Reading the interface of a minibinder for a RinA family regulator

The starting design is a 70-residue minibinder that sets two helices and their connecting loop against its target, a RinA family phage transcriptional regulator from Eremococcus coleocola. All structures and binding outcomes here are computed, and none has been measured.

Target: MDKDTKRRMEDRFRGYPNYLKEIQYRKWDLEHKQADFNAGIKSIGRTSNPQESLVIKWESDPYIANRRLWIKSIDEVLAELDDKQREIVKEYYFEDCYTYTELAKKYSDSKEKEERISHMTVYRICTRACNLLAEKIGEII

Starting design: MLEDLSAEELEALSFVLQYGFYKTVLQPKEEEQKNYSKLSLAERRARQAIIKAHDKVVAYLQKLIEEKKQ

Co-folded model of the target and the binder:
């Protein structure tokens, strides 16, 4: 897997906690393009079903479609990882505030001596997760 | 103070906050995903703090809205 593909997979993992919000916000953005903003304000507080044409537009929107694929693919990668690997991937990418060295120490501080890990182990786990994601999304074979 | 607002006013406030956050912080350009890779560690920490604060405020507004509709 080349460096550019890995960077894209890492960015997709890092974005994962926001994808559902981004889908929701994109739906709002599409709704306003279809109707005047002032008319949208007037409908605030009403319960209504969206028109069939708007639902079709959401279902075909590449921004929404891509994020749905990324959510599904990331969920599948997380399901394939063991508990240790999953914890490391979630902490490194979803919190997105640690170096490999810092995370290795944080994980190891709560563990018995033989269960402690190096920063290289964190790196290898994250790299494996990125390879799996790239395969599921179809960016590598 | 926020408890004094009607459900409709809270919904409007929540919409403006979330839509503004979406347009300014999340930056919904189709090609912006790689911008995470260019951020320094300090910038990533600051961004995460902003996102977490925003999410907490939105959750609180939603709780108030639901309480007003009971």
């Amino acid at each position: 897997m080349d460096k550019d593909t890995k960077r894209r997979m890492e960015d997709r993992f890092r974005g994962y906690p926001n994808y559902l919000k981004e889908i929701q916000y994109r739906k709002w953005d599409l709704e306003h393009k279809q109707a005047d903003f002032n008319a949208g304000i007037k409908s605030i507080g009403r319960t209504s079903n969206p028109q069939e044409s708007l639902v079709i537009k959401w279902e075909s929107d590449p921004y929404i479609a891509n994020r749905r694929l990324w959510i599904k693919s990331i969920d599948e990668v997380l399901a394939e990882l063991d508990d240790k690997q999953r914890e490391i991937v979630k902490e490194y990418y979803f919190e997105d505030c640690y170096t490999y060295t810092e995370l290795a120490k944080k994980y190891s501080d709560s563990k018995e001596k033989e269960e402690r890990i190096s920063h290289m182990t964190v790196y290898r786990i994250c790299t494996r997760a990125c390879n799996l994601l790239a395969e599921k999304i179809g960016e590598i074979i | 103070m926020l408890e004094d607002l009607s459900a409709e006013e809270l919904e409007a406030l929540s919409f403006v906050l979330q839509y503004g956050f979406y347009k300014t912080v999340l930056q919904p350009k189709e090609e912006e995903q790689k911008n995470y890779s260019k951020l320094s560690l300090a910038e990533r920490r600051a961004r995460q703090a902003i996102i977490k604060a925003h999410d907490k405020v939105v959750a609180y507004l939603q709780k108030l809205i639901e309480e007003k509709k009971q």

The binder's first helix lies along the target's Tyr25, Trp28 and Asp29, its loop meets the target's Asp11, and its second helix reaches the target's Glu95 to Glu102. In each variant, the substituted residues are the binder's and the partners they touch are the target's.

Take phenylalanine in place of Tyr22, leucine in place of Tyr36 and valine in place of Ile51. Tyr22 rests on Tyr25 and Asp29, Tyr36 covers Asp11, Arg14 and Gly15, and Ile51 grazes Asn18. Does predicted affinity go up or down?

Prediction: Down. Phe22 keeps its neighbours and adds Arg26, and Val51 still grazes Asn18, but Leu36 finds no steady partner. That lost loop contact may contribute.

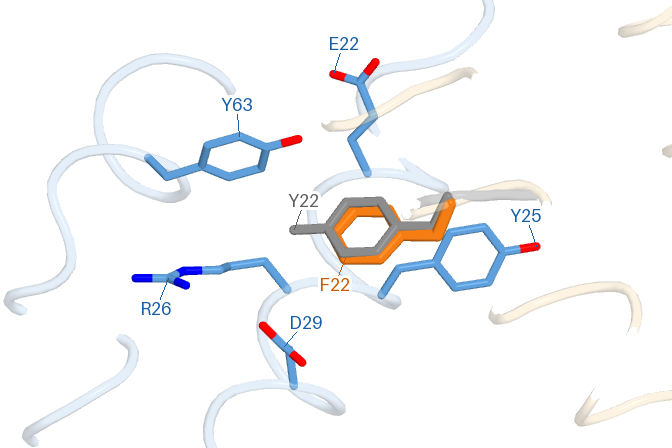
Phenylalanine in place of Tyr22 near the target's Tyr25 and Asp29, with the old side chain gray, the new orange and target residues blue. Throughout, dashed lines are the polar contacts of just the one model drawn; only those that persist from model to model count as bonds in the text.

Is phenylalanine in place of Ile51, at the edge of Asn18, neutral for modelled binding?

Prediction: No, it's detrimental. The ring settles against Asn18, so the extra contact leaves the decline unexplained.

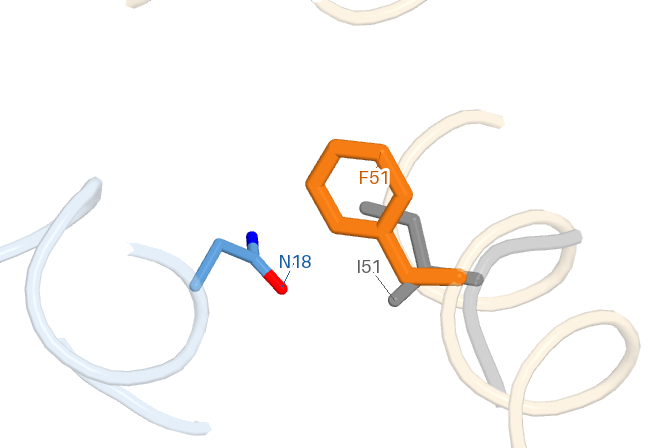
Phenylalanine in place of Ile51, beside the target's Asn18.

Tyr19 hydrogen-bonds to Asp29, and Leu26 lies against Asn18 and Tyr25. With histidine in place of Tyr19 and isoleucine in place of Leu26, is binding predicted to be stronger?

Prediction: No, it appears weaker, and no reliable pose emerges. Histidine may be too short to reach Asp29, or isoleucine's branching may fit poorly.

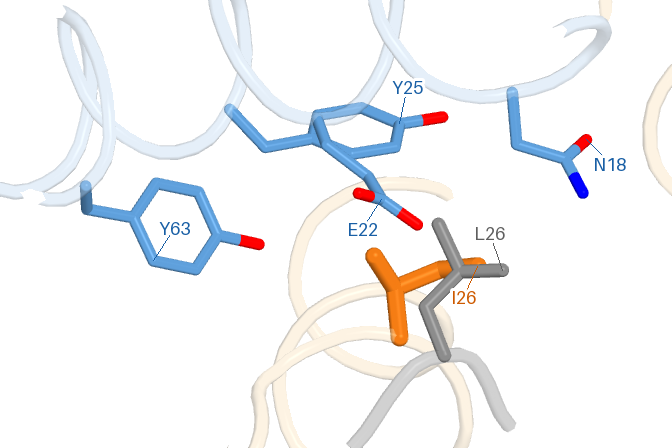
Isoleucine in place of Leu26, near the target's Asn18 and Tyr25.

Consider tyrosine in place of Phe15, which rests on Trp28, methionine in place of Leu26, beside Asn18 and Tyr25, and leucine in place of the loop's unpartnered Glu30. Modelled binding about equals the running best's: true or false?

Prediction: False; it is worse. Met26 adds Glu22 and Leu30 reaches Tyr63, but Tyr15 leaves Trp28 and only brushes His32. The binder's Gln48 also slips off Glu95 and Asp96. These losses may outweigh the gains.

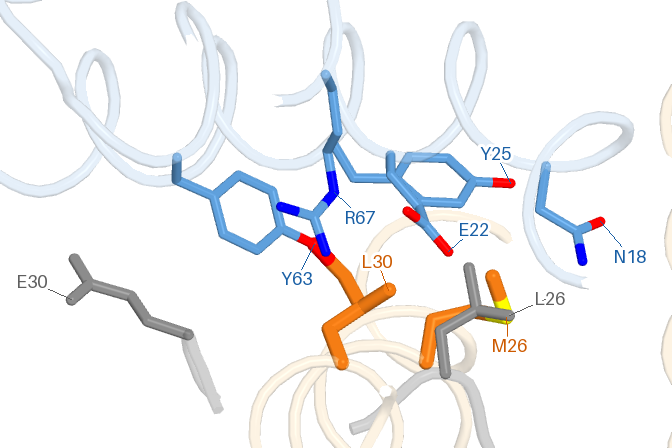
Methionine in place of Leu26 and leucine in place of Glu30, near the target's Glu22 and Tyr63.

Now pair phenylalanine in place of Tyr22, over Tyr25 and Asp29, with aspartate in place of Ser37, which hydrogen-bonds to Asp11. Which way does predicted affinity move?

Prediction: Down, with no dependable pose. Setting one carboxylate beside another plausibly causes repulsion, though the two substitutions share the result.

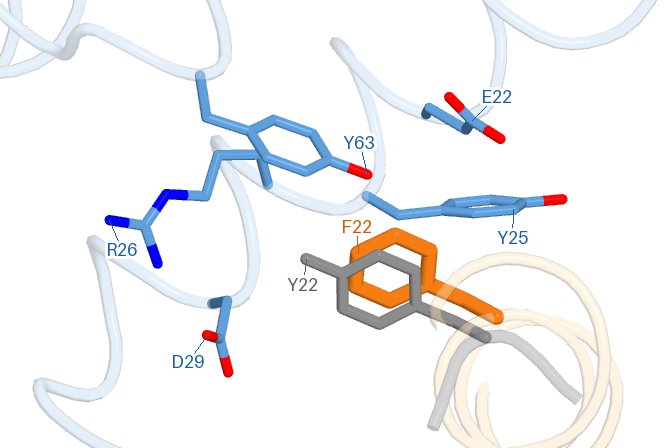
Phenylalanine in place of Tyr22, near the target's Tyr25 and Asp29.

Phe15 touches Trp28, Gln18 touches Trp28 and hydrogen-bonds to Tyr25, and Ile51 skims Asn18. Is it neutral for modelled binding to put lysine in place of Phe15 and methionine in place of both Gln18 and Ile51?

Prediction: No, it's detrimental. Lys15 stays on Trp28 and Met51 meets Asn18, but Met18 merely lies against Tyr25, and the binder's Tyr19 loses its bond to Asp29. The two missing hydrogen bonds may be the cost.

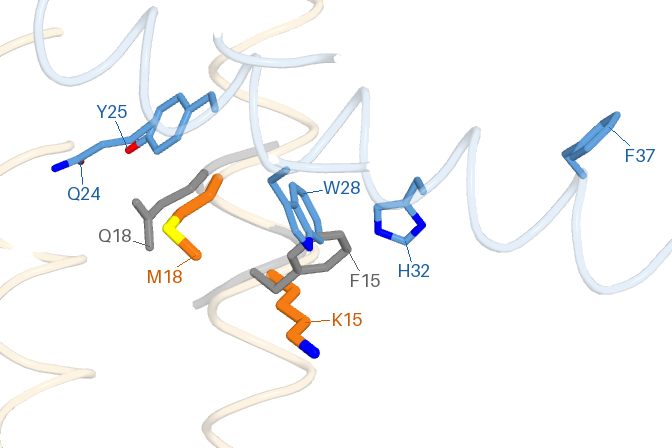
Methionine in place of Gln18 and lysine in place of Phe15, near the target's Tyr25 and Trp28.

Try tyrosine in place of Gln18 and tryptophan in place of Tyr22, both neighbours of Tyr25, with arginine in place of Lys34, which brushes Asp11. Is stronger binding predicted?

Prediction: No, it appears weaker. The pose is uncertain, so contacts cannot identify a cause, though two enlarged side chains might crowd each other.

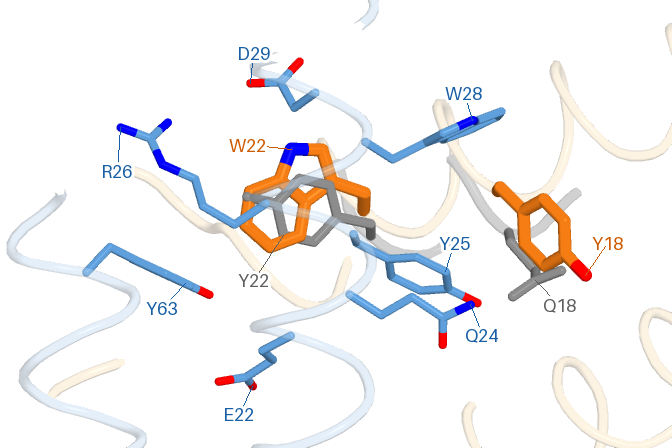
Tryptophan in place of Tyr22 and tyrosine in place of Gln18, around the target's Tyr25.

Arg44, on the second helix, forms a salt bridge with Asp96 while sitting near the like-charged Arg14. With tyrosine in place of Arg44, modelled binding stays about the same: true or false?

Prediction: False; it is far worse, without a trustworthy pose. A positive charge beside Asp96 seems worth more than relief from Arg14.

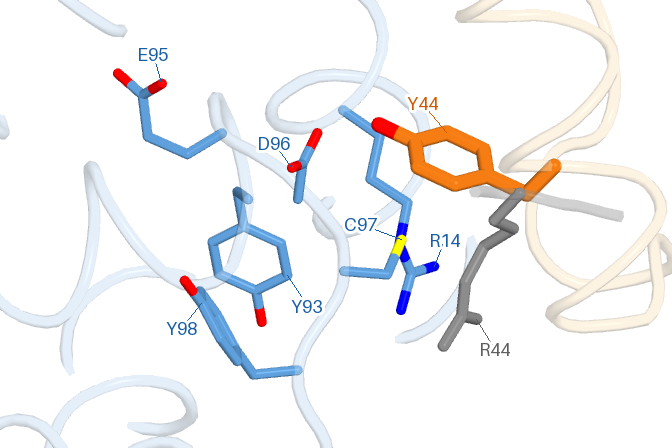
Tyrosine in place of Arg44, near the target's Arg14 and Asp96.

Suppose we put methionine in place of Arg44, the partner of Asp96, tryptophan in place of Ala12, which grazes the target's Ile44, and arginine in place of Ile51, by Asn18. Does predicted affinity rise or fall?

Prediction: It falls sharply, and the pose is again unresolved. Losing the charge at 44 could explain this, although the other substitutions may contribute.

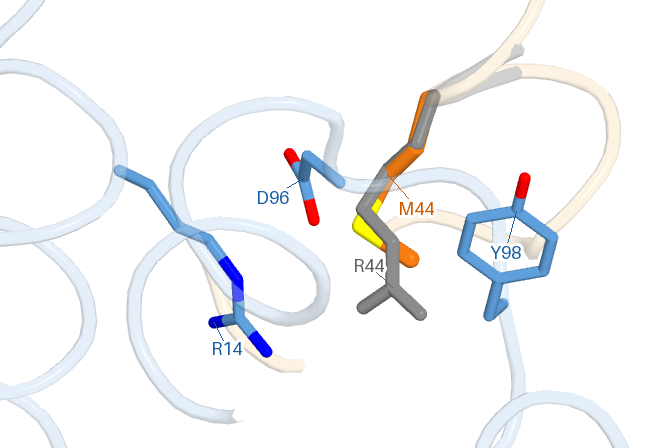
Methionine in place of Arg44 near the target's Arg14 and Asp96, with the variant laid onto the earlier design's pose.

Is tryptophan in place of Tyr22 alone, against Tyr25 and Asp29, neutral for modelled binding?

Prediction: No, it's beneficial, and this becomes the running best. Trp22 keeps both partners, extends to Arg26 and Tyr63, and hydrogen-bonds to Tyr63. The indole probably suits this site by offering a broad face and an NH donor together. Its earlier setback therefore seems to depend on the accompanying substitutions.

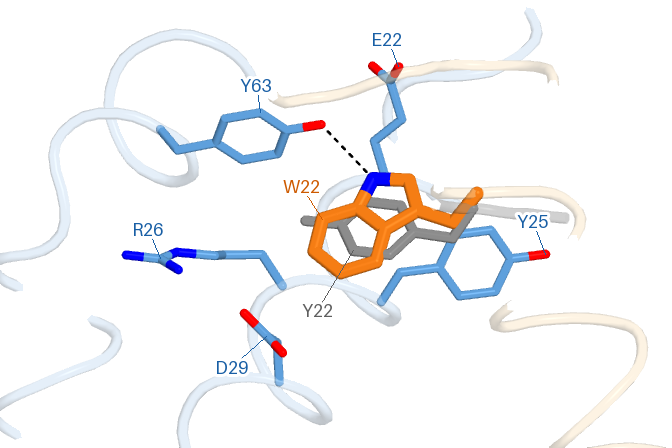
Tryptophan in place of Tyr22, among the target's Tyr25, Arg26, Asp29 and Tyr63.

In this design, Tyr19 touches Trp28, Tyr36 covers Asp11, Arg14 and Gly15, and Arg44 lies against Asp96. With phenylalanine in place of both tyrosines and leucine in place of Arg44, is binding predicted to strengthen?

Prediction: No, it appears much weaker, with no credible pose. Two hydroxyls disappear, but the large drop also echoes the other replacements of Arg44.

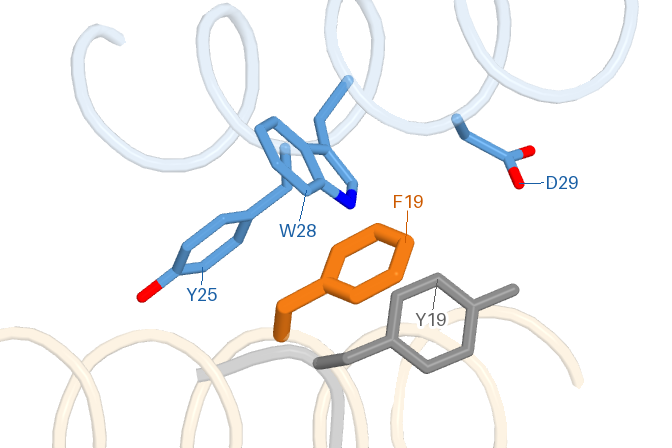
Phenylalanine in place of Tyr19, near the target's Trp28 and Asp29.

Take alanine in place of Val16, which has no steady partner, and phenylalanine in place of Trp22, which spans Tyr25, Arg26, Asp29 and Tyr63. Modelled binding matches the running best's: true or false?

Prediction: False; it is far worse. Phe22 retains only Tyr25 and Arg26 and cannot hydrogen-bond to Tyr63. That is the likelier cause, though Ala16, still away from the target, could affect the fold.

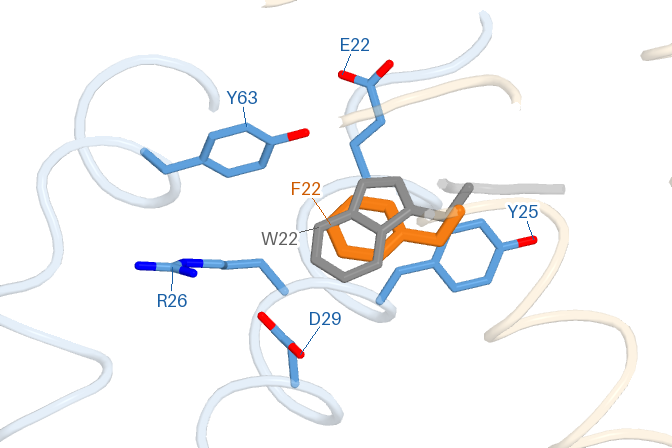
Phenylalanine in place of Trp22, near the target's Tyr25, Arg26 and Tyr63.

Gln18 now touches Tyr25, Leu26 touches Asn18, Glu22 and Tyr25, and Lys52 pairs with Glu95. Where does predicted affinity go with isoleucine in place of Gln18, asparagine in place of Leu26 and alanine in place of Lys52?

Prediction: Far down, and no firm pose is found. Removing a salt bridge and a nonpolar contact together may be too much.

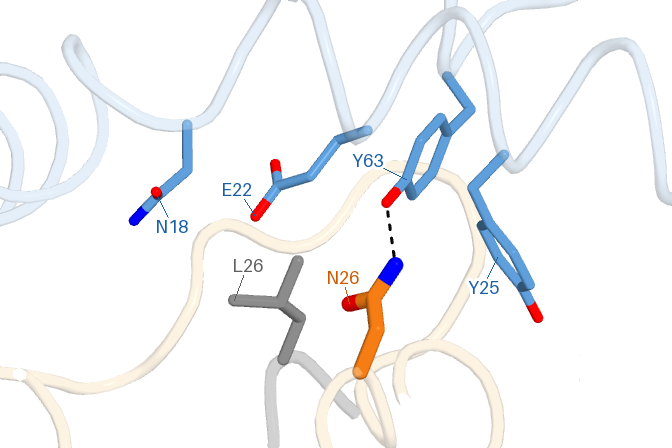
Asparagine in place of Leu26, near the target's Asn18, Glu22 and Tyr25.

In the loop, Lys34 forms a salt bridge with Glu22, while Tyr36 covers Asp11, Arg14 and Gly15 and bonds to Asp11 through the backbone. Are aspartate in place of Lys34 and isoleucine in place of Tyr36 together neutral for modelled binding?

Prediction: No, they're beneficial, and both are carried forward. The local contacts don't explain it: Asp34 faces a like charge in Glu22, and Ile36 touches only Arg14. Elsewhere, the binder's Gln48 gains hydrogen bonds to the backbone of Phe94 and Glu95, so the binder may have reseated favorably.

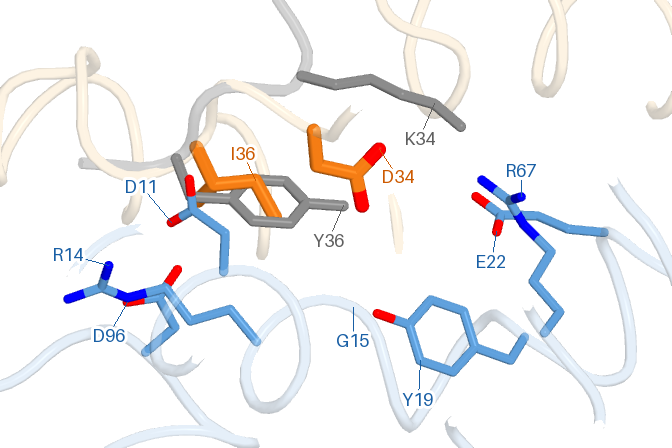
Isoleucine in place of Tyr36 and aspartate in place of Lys34, near the target's Arg14 and Glu22.

Next come serine in place of Glu30, glycine in place of Asn35 and phenylalanine in place of Leu61. Only Asn35 reaches the target, brushing Arg7 and Asp11. Is stronger binding predicted?

Prediction: Yes, it appears stronger, and all three join the running best. Ser30 grazes Arg67, Gly35 grazes Asp11 and Phe61 stays clear. However, the binder's Glu31 now pairs with Arg12 and rests on Trp70, and its Glu32 meets Tyr63. Smaller residues may let the loop settle closer, though no substitution is tested alone.

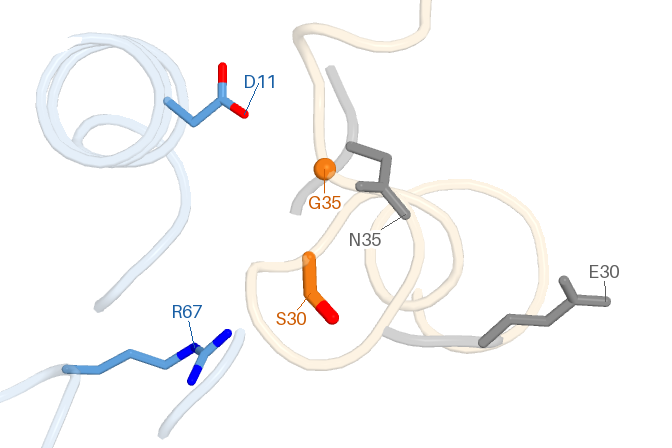
Serine in place of Glu30 and glycine in place of Asn35 near the target's Arg67 and Asp11, with the old binder laid onto the new pose.

Trp22 bonds to Tyr63, Ile36 rests on Arg14, and Ile51 skims Asn18 and Lys21. With phenylalanine in place of Trp22, leucine in place of Ile36 and valine in place of Ile51, modelled binding holds level: true or false?

Prediction: False; it is far worse. All three keep their neighbours, but position 22 loses its hydrogen bond, and the binder's Glu31 and Glu32 let go of Arg12, Trp70 and Tyr63. New contacts, including a bond from the binder's Ser30 to Tyr63, apparently fail to compensate.

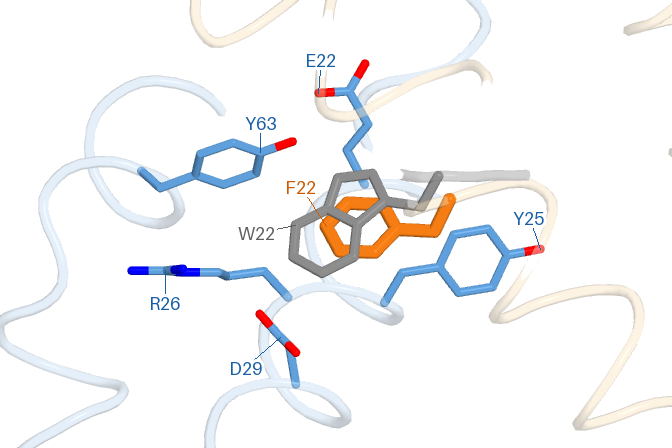
Phenylalanine in place of Trp22, among the target's Tyr25, Asp29 and Tyr63.

The best design overall carries Trp22, Ser30, Asp34, Gly35, Ile36 and Phe61. It is predicted to bind far better than the starting design, with a confidently modelled interface.

Final design: MLEDLSAEELEALSFVLQYGFWKTVLQPKSEEQDGISKLSLAERRARQAIIKAHDKVVAYFQKLIEEKKQ

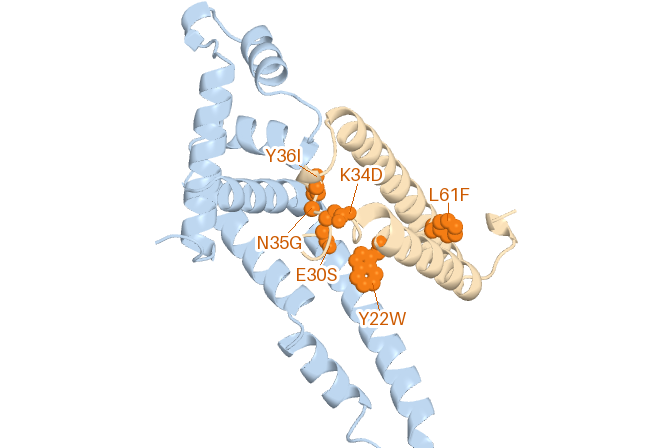
The final complex, with the target pale blue, the binder pale orange and side chains that differ from the start as orange spheres.

What does this target want? On the binder's first helix, the predictions favor tryptophan at 22, a broad ring that can hydrogen-bond to the target's Tyr63. With less direct evidence, they favor an aromatic Phe15 on Trp28, hydrogen-bonding Gln18 and Tyr19 toward Tyr25 and Asp29, and a nonpolar Leu26. In the loop, they favor small residues at 30 and 35, Asp34 together with Ile36, glutamates at 31 and 32 facing the target's Arg12 and Arg67, and Ser37 bonding to its Asp11.

On the second helix, the predictions favor arginine at 44, facing the target's Asp96. The final model also uses the binder's Arg45, Lys52 and Asp55 to pair with Glu102, Glu95 and Lys21, and its Gln48 to hold the target's backbone. The predictions argue against an uncharged residue at 44 or phenylalanine at 51 and, from combined substitutions only, against phenylalanine at 22 or aspartate at 37.